# Design review of a nanobody against a Pseudoduganella surface-adhesin E family protein

The target was a surface-adhesin E family protein from Pseudoduganella.

Target sequence: MRALSSALLLAVSATALPAAHAAEWTRVGRGANPEVYVDLASIKEENNGRSAWVMRNFRKEQTAPDGKPYRSMRVQHLYACQDHTATLQAQAFYPDAMGKGEAIGNFKYEQYDAEKIAAGSAMDSVSRRVCRKKLRKVRR

Starting nanobody (numbered sequentially, not by an antibody scheme): QVQLQESGGGLVQAGGSLRLSCAASGSITSSYIITWYRQAPGKQREWVATMIPGGRTFYASSVEGRFTLSRDNAKNTVYLQMNSLKPEDTAVYYCNLNRLIDEYWGQGTQVTVSS

A model of the two together, with the target as the first chain:
Amino acid sequence: MRALSSALLLAVSATALPAAHAAEWTRVGRGANPEVYVDLASIKEENNGRSAWVMRNFRKEQTAPDGKPYRSMRVQHLYACQDHTATLQAQAFYPDAMGKGEAIGNFKYEQYDAEKIAAGSAMDSVSRRVCRKKLRKVRR
Amino acid sequence: QVQLQESGGGLVQAGGSLRLSCAASGSITSSYIITWYRQAPGKQREWVATMIPGGRTFYASSVEGRFTLSRDNAKNTVYLQMNSLKPEDTAVYYCNLNRLIDEYWGQGTQVTVSS
């Protein structure tokens, strides 16, 4: 008498991903190539400043560090609002405008020195927007 | 503000070497993405090499193994060492520094490789 083992049926459940919070991209400065946006929803208090994501949105194809084409880039910095410095933390490169599509390159940067933000620079406009954002305090 | 000035270009025989320099008027920090581009007459600007923060490098397939990026932060200078040069390397070479939302271009230096 031969007994055949039943095949294990793997049920793959499609889990509905929760709706991600949309980035709150707000234009900073008057530059048009690239346009610069700050994600206001990304601003977080840190021990020594505020972190935020900024996007550069290009009208023309750009070359990523590995030679691949991209249209937009997100960059994360830690902004030391008292010292008026910024520390690079991460970059992500996107094939489509406005950070759309799957990233074609992601780079994290550790142990970078804080750098002074030059007055009147595009970075200065970004840092002022990040550092002036009112963050909600916990209320009773 | 940062101003860039390339130098070290010139006329060289095929198989020869040149070292391009890109001197910055302000402090170059490790947070810059450093890129070399080149543009031959009548052609579109072409990516050559990149150094990202942290020092990792990337090269176009046409120059990999022959060209080497480096930097000297104390001198505020970026170098492109070009070995085994070929006539098709003839172009104006441009240095680019990119940080955050700041980007700076040099004026370019001519490299001519004779056969």

All structures and outcomes described here were computed predictions, and none was checked by experiment.

## Ile52 to Leu

Changing Ile52 to Leu in CDR2 was computed to be unfavorable relative to the parent, the starting nanobody. Both side chains lay against the target's Pro65 and Phe107, although the binder's Ile101 lost contact with target Val36 in the mutant. Leucine keeps the size and hydrophobicity of isoleucine but branches farther from the backbone. Shape may have mattered, but the local contacts did not explain the result.

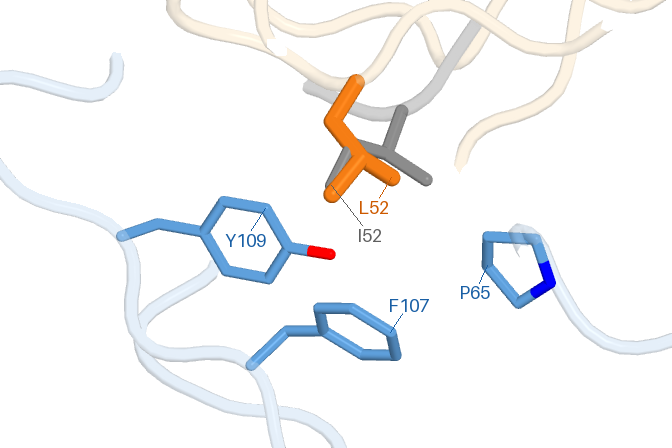
Ile52 to Leu, with the old side chain in gray, the new one in orange, and target Pro65, Phe107 and Tyr109 in blue. Only one of the repeated predictions is pictured each time, with dashes for its possible hydrogen bonds; the text goes by what most predictions agree on, which may be fewer bonds.

## Arg99 to Thr

The Arg99 to Thr mutant, edited in CDR3, scored below the parent. Arginine had formed a salt bridge with target Glu115, whereas the mutant could not be placed reliably on the target. Threonine is short and uncharged, so the loss of that long, positive reach was a plausible cause.

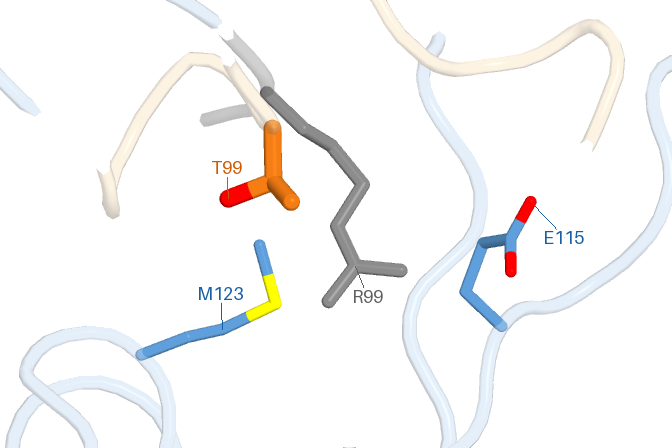
Arg99 to Thr, shown with target Glu115 and Met123.

## Ile52 to Thr

Ile52 to Thr was predicted to be strongly deleterious. Isoleucine had covered target Pro65 and Phe107, and with threonine the binding arrangement became uncertain. Threonine preserves the branching near the backbone but is smaller and carries a hydroxyl, which suggested that these two target rings favored more nonpolar surface than it offered.

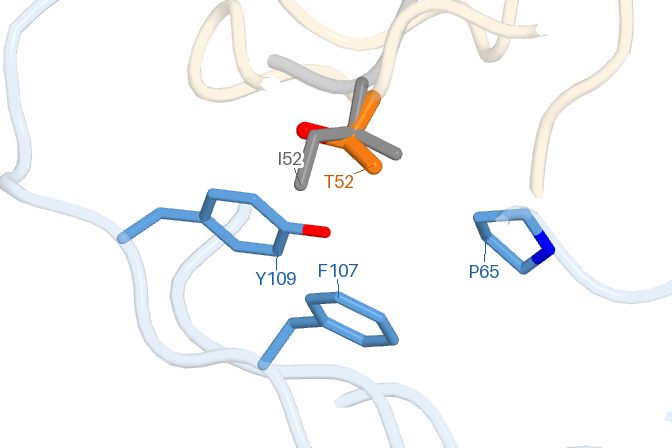
Ile52 to Thr beside target Pro65, Phe107 and Tyr109.

## Leu100 to Val

In CDR3, Leu100 to Val was predicted to be neutral, and leucine was retained. Leucine had contacted target His77 and Met123. Valine instead lay against target Arg56 and Val75, and its backbone formed a hydrogen bond to that arginine.

Elsewhere, binder Ser30 gained a hydrogen bond to target Asp113, while binder Asn98 lost its bond to target Arg56 and binder Ile101 lost contact with target Val36. The gains and losses appeared to roughly cancel.

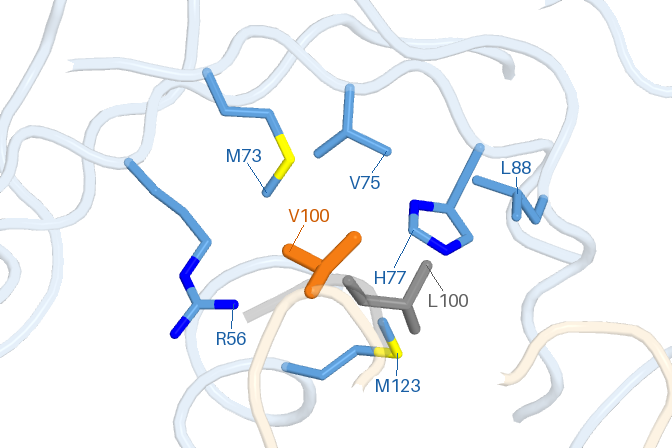
Leu100 to Val among target residues including Arg56, Val75, His77 and Met123.

## Phe58 to Gly

The CDR2 edit Phe58 to Gly was expected to reduce affinity. The phenyl ring had rested against target Pro65, Asp66 and Phe107, and no dependable complex emerged without it. Glycine removes the side chain and makes the backbone more flexible, and either effect could have contributed.

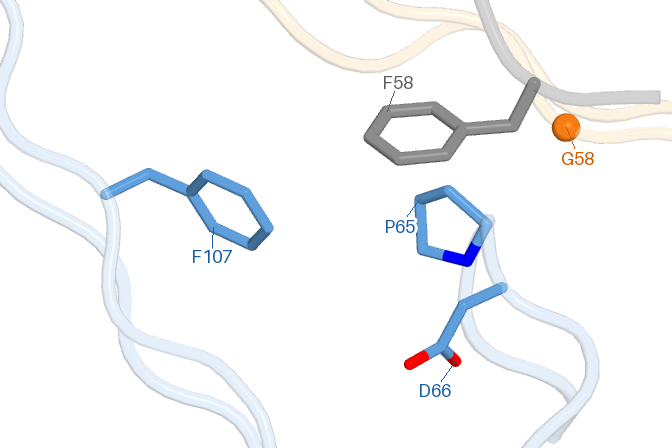
Phe58 to Gly, with target Pro65, Asp66 and Phe107.

## Phe58 to Tyr

Phe58 to Tyr also scored below the parent. The mutant's placement was too uncertain to show whether the ring still met target Pro65, Asp66 and Phe107. Tyrosine adds only a hydroxyl, so the site may have lacked room or a hydrogen-bond partner for that group.

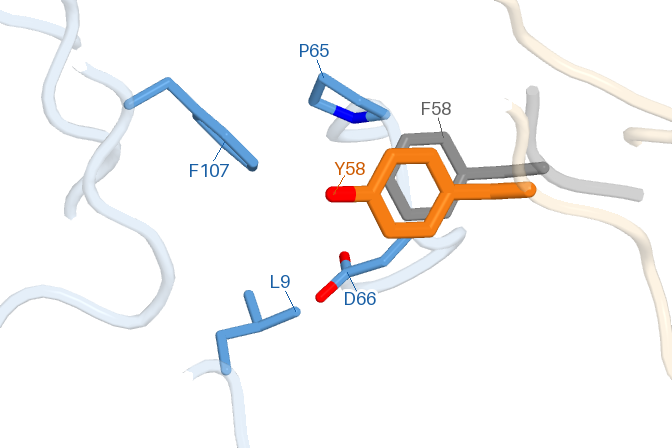
Phe58 to Tyr, shown with target Leu9, Pro65, Asp66 and Phe107.

## Ile52 to Met and Arg99 to Lys

Together, Ile52 to Met and Arg99 to Lys were expected to enhance affinity, and this mutant became the parent. Methionine kept the contacts with target Pro65 and Phe107 and also reached Tyr109, as a long, flexible, nonpolar chain can do among aromatic rings. Lysine exchanged the salt bridge with target Glu115 for a hydrogen bond to the backbone of target Lys116.

Binder Tyr32 and Leu100 both came into contact with target Glu115, and Leu100 also met target Ala86, while binder Ile101 lost contact with target Val36. Neither edit was tried alone, so the gain could be credited only to the pair.

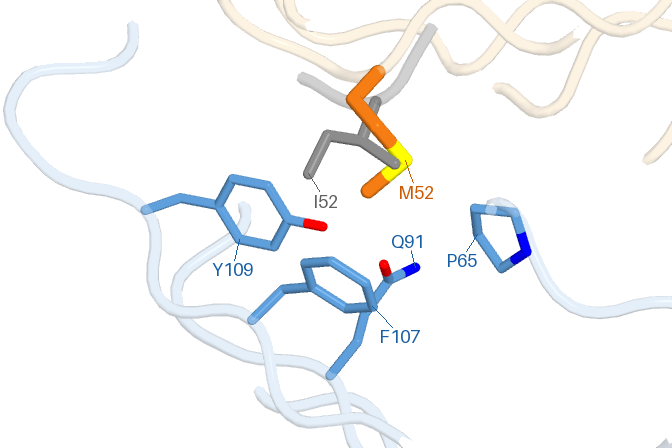
Ile52 to Met, with target Pro65, Gln91, Phe107 and Tyr109.

## Ile33 to Phe

Ile33 to Phe, in CDR1, was predicted to be beneficial and was carried forward. Isoleucine had only grazed target Gln91, whereas phenylalanine settled against target Pro65, Leu88, Gln91 and Tyr109. The larger ring probably filled unused space on this mostly nonpolar surface, extending the patch already covered by binder Met52.

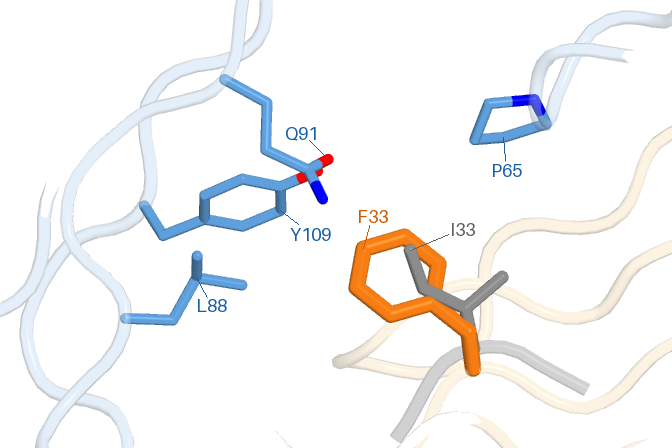
Ile33 to Phe among target Pro65, Leu88, Gln91 and Tyr109.

## Asn98 to Tyr and Ile101 to Asp

The CDR3 combination of Asn98 to Tyr and Ile101 to Asp was computed to be unfavorable. Asparagine had made only marginal contact with target Arg56, and tyrosine found no consistent partner. Ile101 had lain against target Arg56, Ala122 and Met123. Of these, aspartate kept only Met123, adding a hydrogen bond to its backbone.

Binder Phe58 gained contact with target Phe107, and binder Leu100 traded target Ala86 for His77. Binder Tyr32 and Lys99 lost their links to target Glu115 and Lys116, respectively. Placing a charge at a hydrophobic contact may have been costly, but the two edits could not be separated.

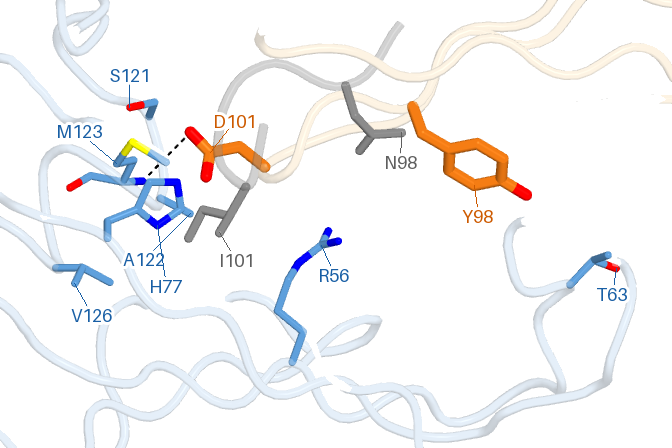
Asn98 to Tyr and Ile101 to Asp, with target residues including Arg56, His77, Ala122 and Met123.

## Phe58 to Trp

Enlarging Phe58 to Trp was predicted to be deleterious. Tryptophan touched target Pro65 and Asp66, just as phenylalanine did in this parent. The losses lay elsewhere: binder Phe33 no longer met target Leu88, and the hydrogen bonds from binder Lys99 to target Lys116 and from binder Asp102 to target Ser121 disappeared. The bulkier ring may have shifted the nanobody without gaining a new partner.

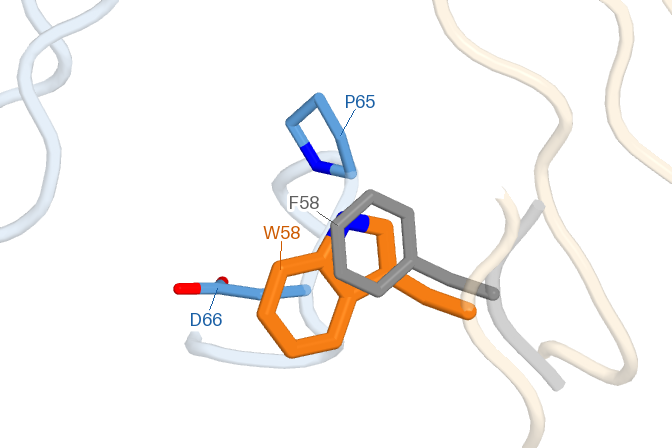
Phe58 to Trp beside target Pro65 and Asp66.

## Arg56 to Trp and Asp102 to Trp

Changing the binder's own Arg56 to Trp in CDR2, along with Asp102 to Trp in CDR3, was expected to reduce affinity greatly. Binder Arg56 had only brushed target Phe107, but Asp102 had formed hydrogen bonds to target Ser121 and the backbone of Ala122 and Met123. The mutant had no reliably modelled position.

Aspartate suits the exposed backbone amides at the start of a helix, and tryptophan cannot accept hydrogen bonds in the same way. That loss was a plausible cause, though the edit at position 56 could also have contributed.

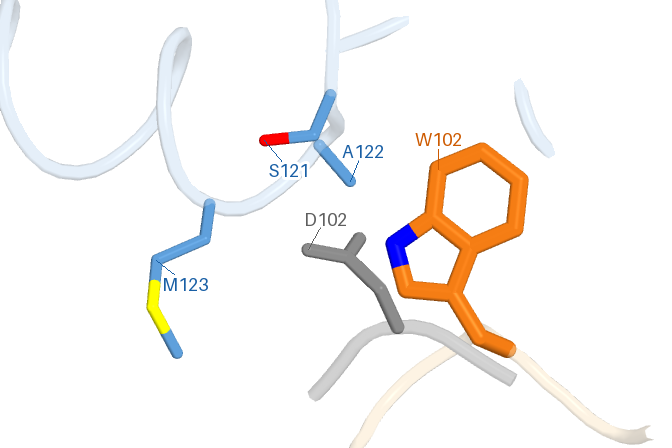
Asp102 to Trp, with target Ser121, Ala122 and Met123.

## Met52 to Gln

The Met52 to Gln mutant scored far below the parent. Methionine had contacted target Pro65, Phe107 and Tyr109, while glutamine left the complex poorly defined. The two side chains have similar reach, so the result pointed to polarity as the problem, in line with threonine at this position.

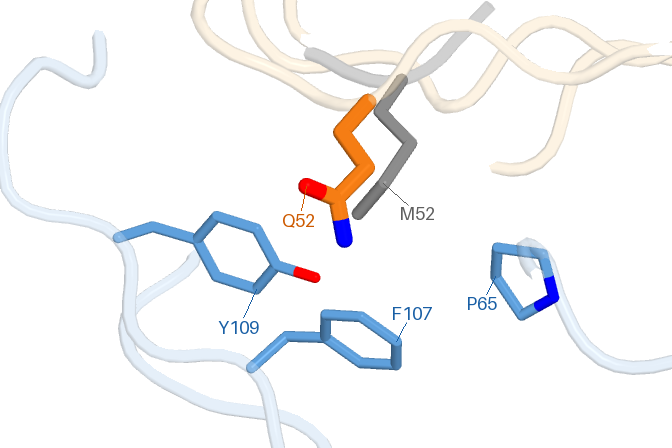
Met52 to Gln, shown with target Pro65, Phe107 and Tyr109.

## Asn98 to Glu

Asn98 to Glu was computed to be favorable, giving a new parent. Where asparagine had scarcely reached target Arg56, the longer, negatively charged glutamate formed a salt bridge with it. Binder Glu103 also gained a salt bridge to that arginine, and binder Leu100 added contact with target Ile117. Better charge pairing around the arginine probably accounted for the gain.

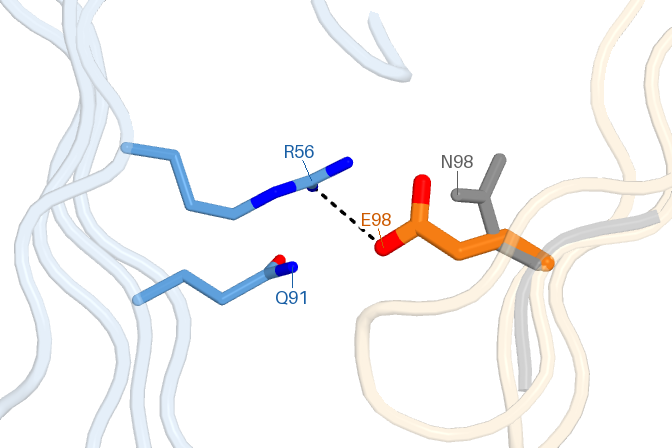
Asn98 to Glu, with target Arg56 and Gln91.

## Met52 to Gln in the Glu98 parent

With Glu98 in place, Met52 to Gln was predicted to be deleterious, though by less than before. This time glutamine could be placed against target Pro65 and Phe107, with a hydrogen bond to Tyr109 replacing methionine's nonpolar contact. The backbone of binder Pro53 gained a hydrogen bond to target Tyr112, and framework Trp47 lost contact with target Asp66. The new polar bonds apparently did not make up for the hydrophobic packing, and methionine stayed.

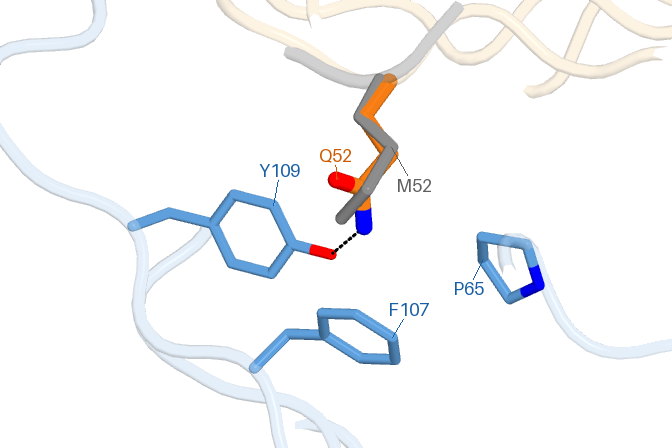
Met52 to Gln beside target Pro65, Phe107 and Tyr109.

## Phe33 to His and Ile101 to Asp

Combining Phe33 to His with Ile101 to Asp was expected to reduce affinity. Histidine formed a hydrogen bond to target Gln91 but gave up phenylalanine's contacts with Pro65, Leu88 and Tyr109. Aspartate made a salt bridge with target Arg56, while losing isoleucine's backbone hydrogen bond to that residue and its contacts with target Ala122 and Met123.

The backbones of binder Pro53 and Gly54 gained hydrogen bonds to target Tyr112, and binder Phe58 met target Phe107. However, binder Lys99, Asp102 and Glu103 lost their bonds to target Lys116, Ser121 and Arg56, respectively, so the new salt bridge may merely have displaced another. Both edits traded nonpolar contact for polar bonds, and neither could be blamed alone.

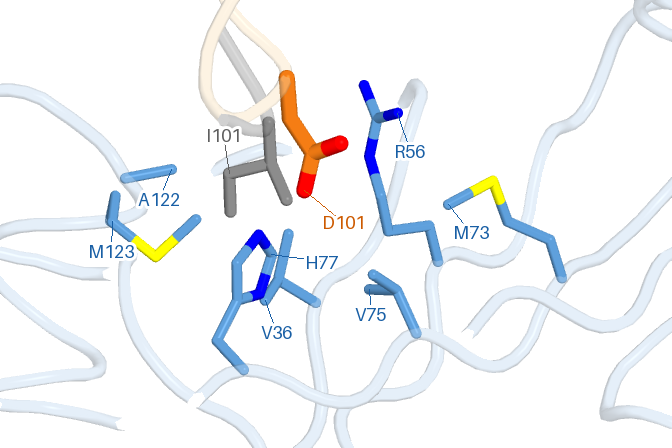
Ile101 to Asp among target residues including Arg56, Ala122 and Met123.

## Phe58 to Trp in the Glu98 parent

In this parent, Phe58 to Trp was predicted to be neutral, and it was not adopted. Either ring rested against target Pro65 and Asp66. The more distant contacts lost with tryptophan earlier were not lost here, which may explain the milder outcome.

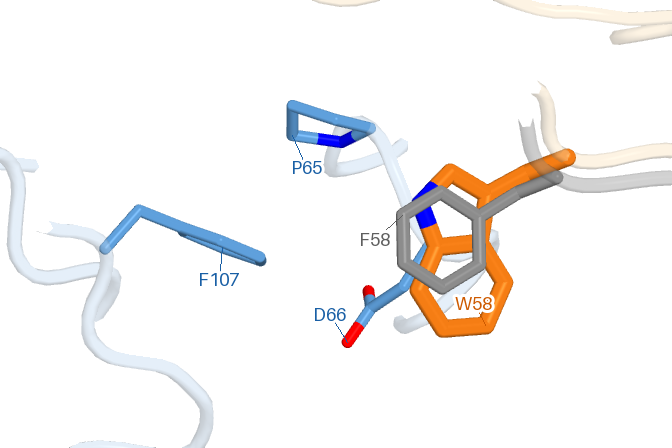
Phe58 to Trp, with target Pro65, Asp66 and Phe107.

## The design with Phe33, Met52, Glu98 and Lys99

The best design carried Ile33 to Phe, Ile52 to Met, Asn98 to Glu and Arg99 to Lys. It scored far above the starting nanobody, and its interface was predicted with confidence.

Final sequence: QVQLQESGGGLVQAGGSLRLSCAASGSITSSYFITWYRQAPGKQREWVATMMPGGRTFYASSVEGRFTLSRDNAKNTVYLQMNSLKPEDTAVYYCNLEKLIDEYWGQGTQVTVSS

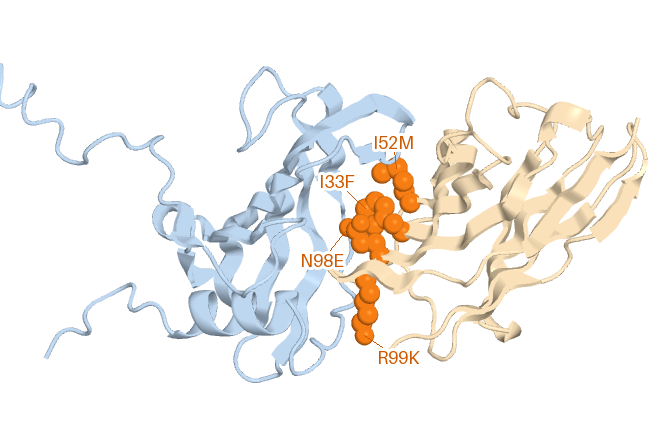
The whole final complex, with the target in pale blue, the binder in pale orange, and side chains that differ from the start as orange spheres.

The predictions favored hydrophobic coverage of the target surface formed by Pro65, Leu88, Phe107 and Tyr109. Binder Phe33 and Met52 supplied most of it, although methionine was introduced only together with Lys99. Binder Phe58 and the unedited Trp47 covered the adjoining stretch around target Asp66, and no replacement tried at 58 improved on phenylalanine.

In CDR3, the predictions favored glutamate at 98, which joined Glu103 in pairing with target Arg56, and a long, basic residue at 99 near target Glu115 and Lys116. Position 100 accepted leucine or valine. The results also supported keeping nonpolar Ile101 against target Ala122 and Met123, and Asp102 as a hydrogen-bond acceptor for target Ser121, though these positions were changed only in double mutants.

The predictions argued most clearly against polar residues at binder position 52, and also against leucine there, glycine or tyrosine at 58, and threonine at 99. Histidine at 33, tyrosine at 98, aspartate at 101 and tryptophan at 56 or 102 were disfavored in the pairs tried. Overall, they favored adding polar bonds where the existing hydrophobic contacts could be preserved.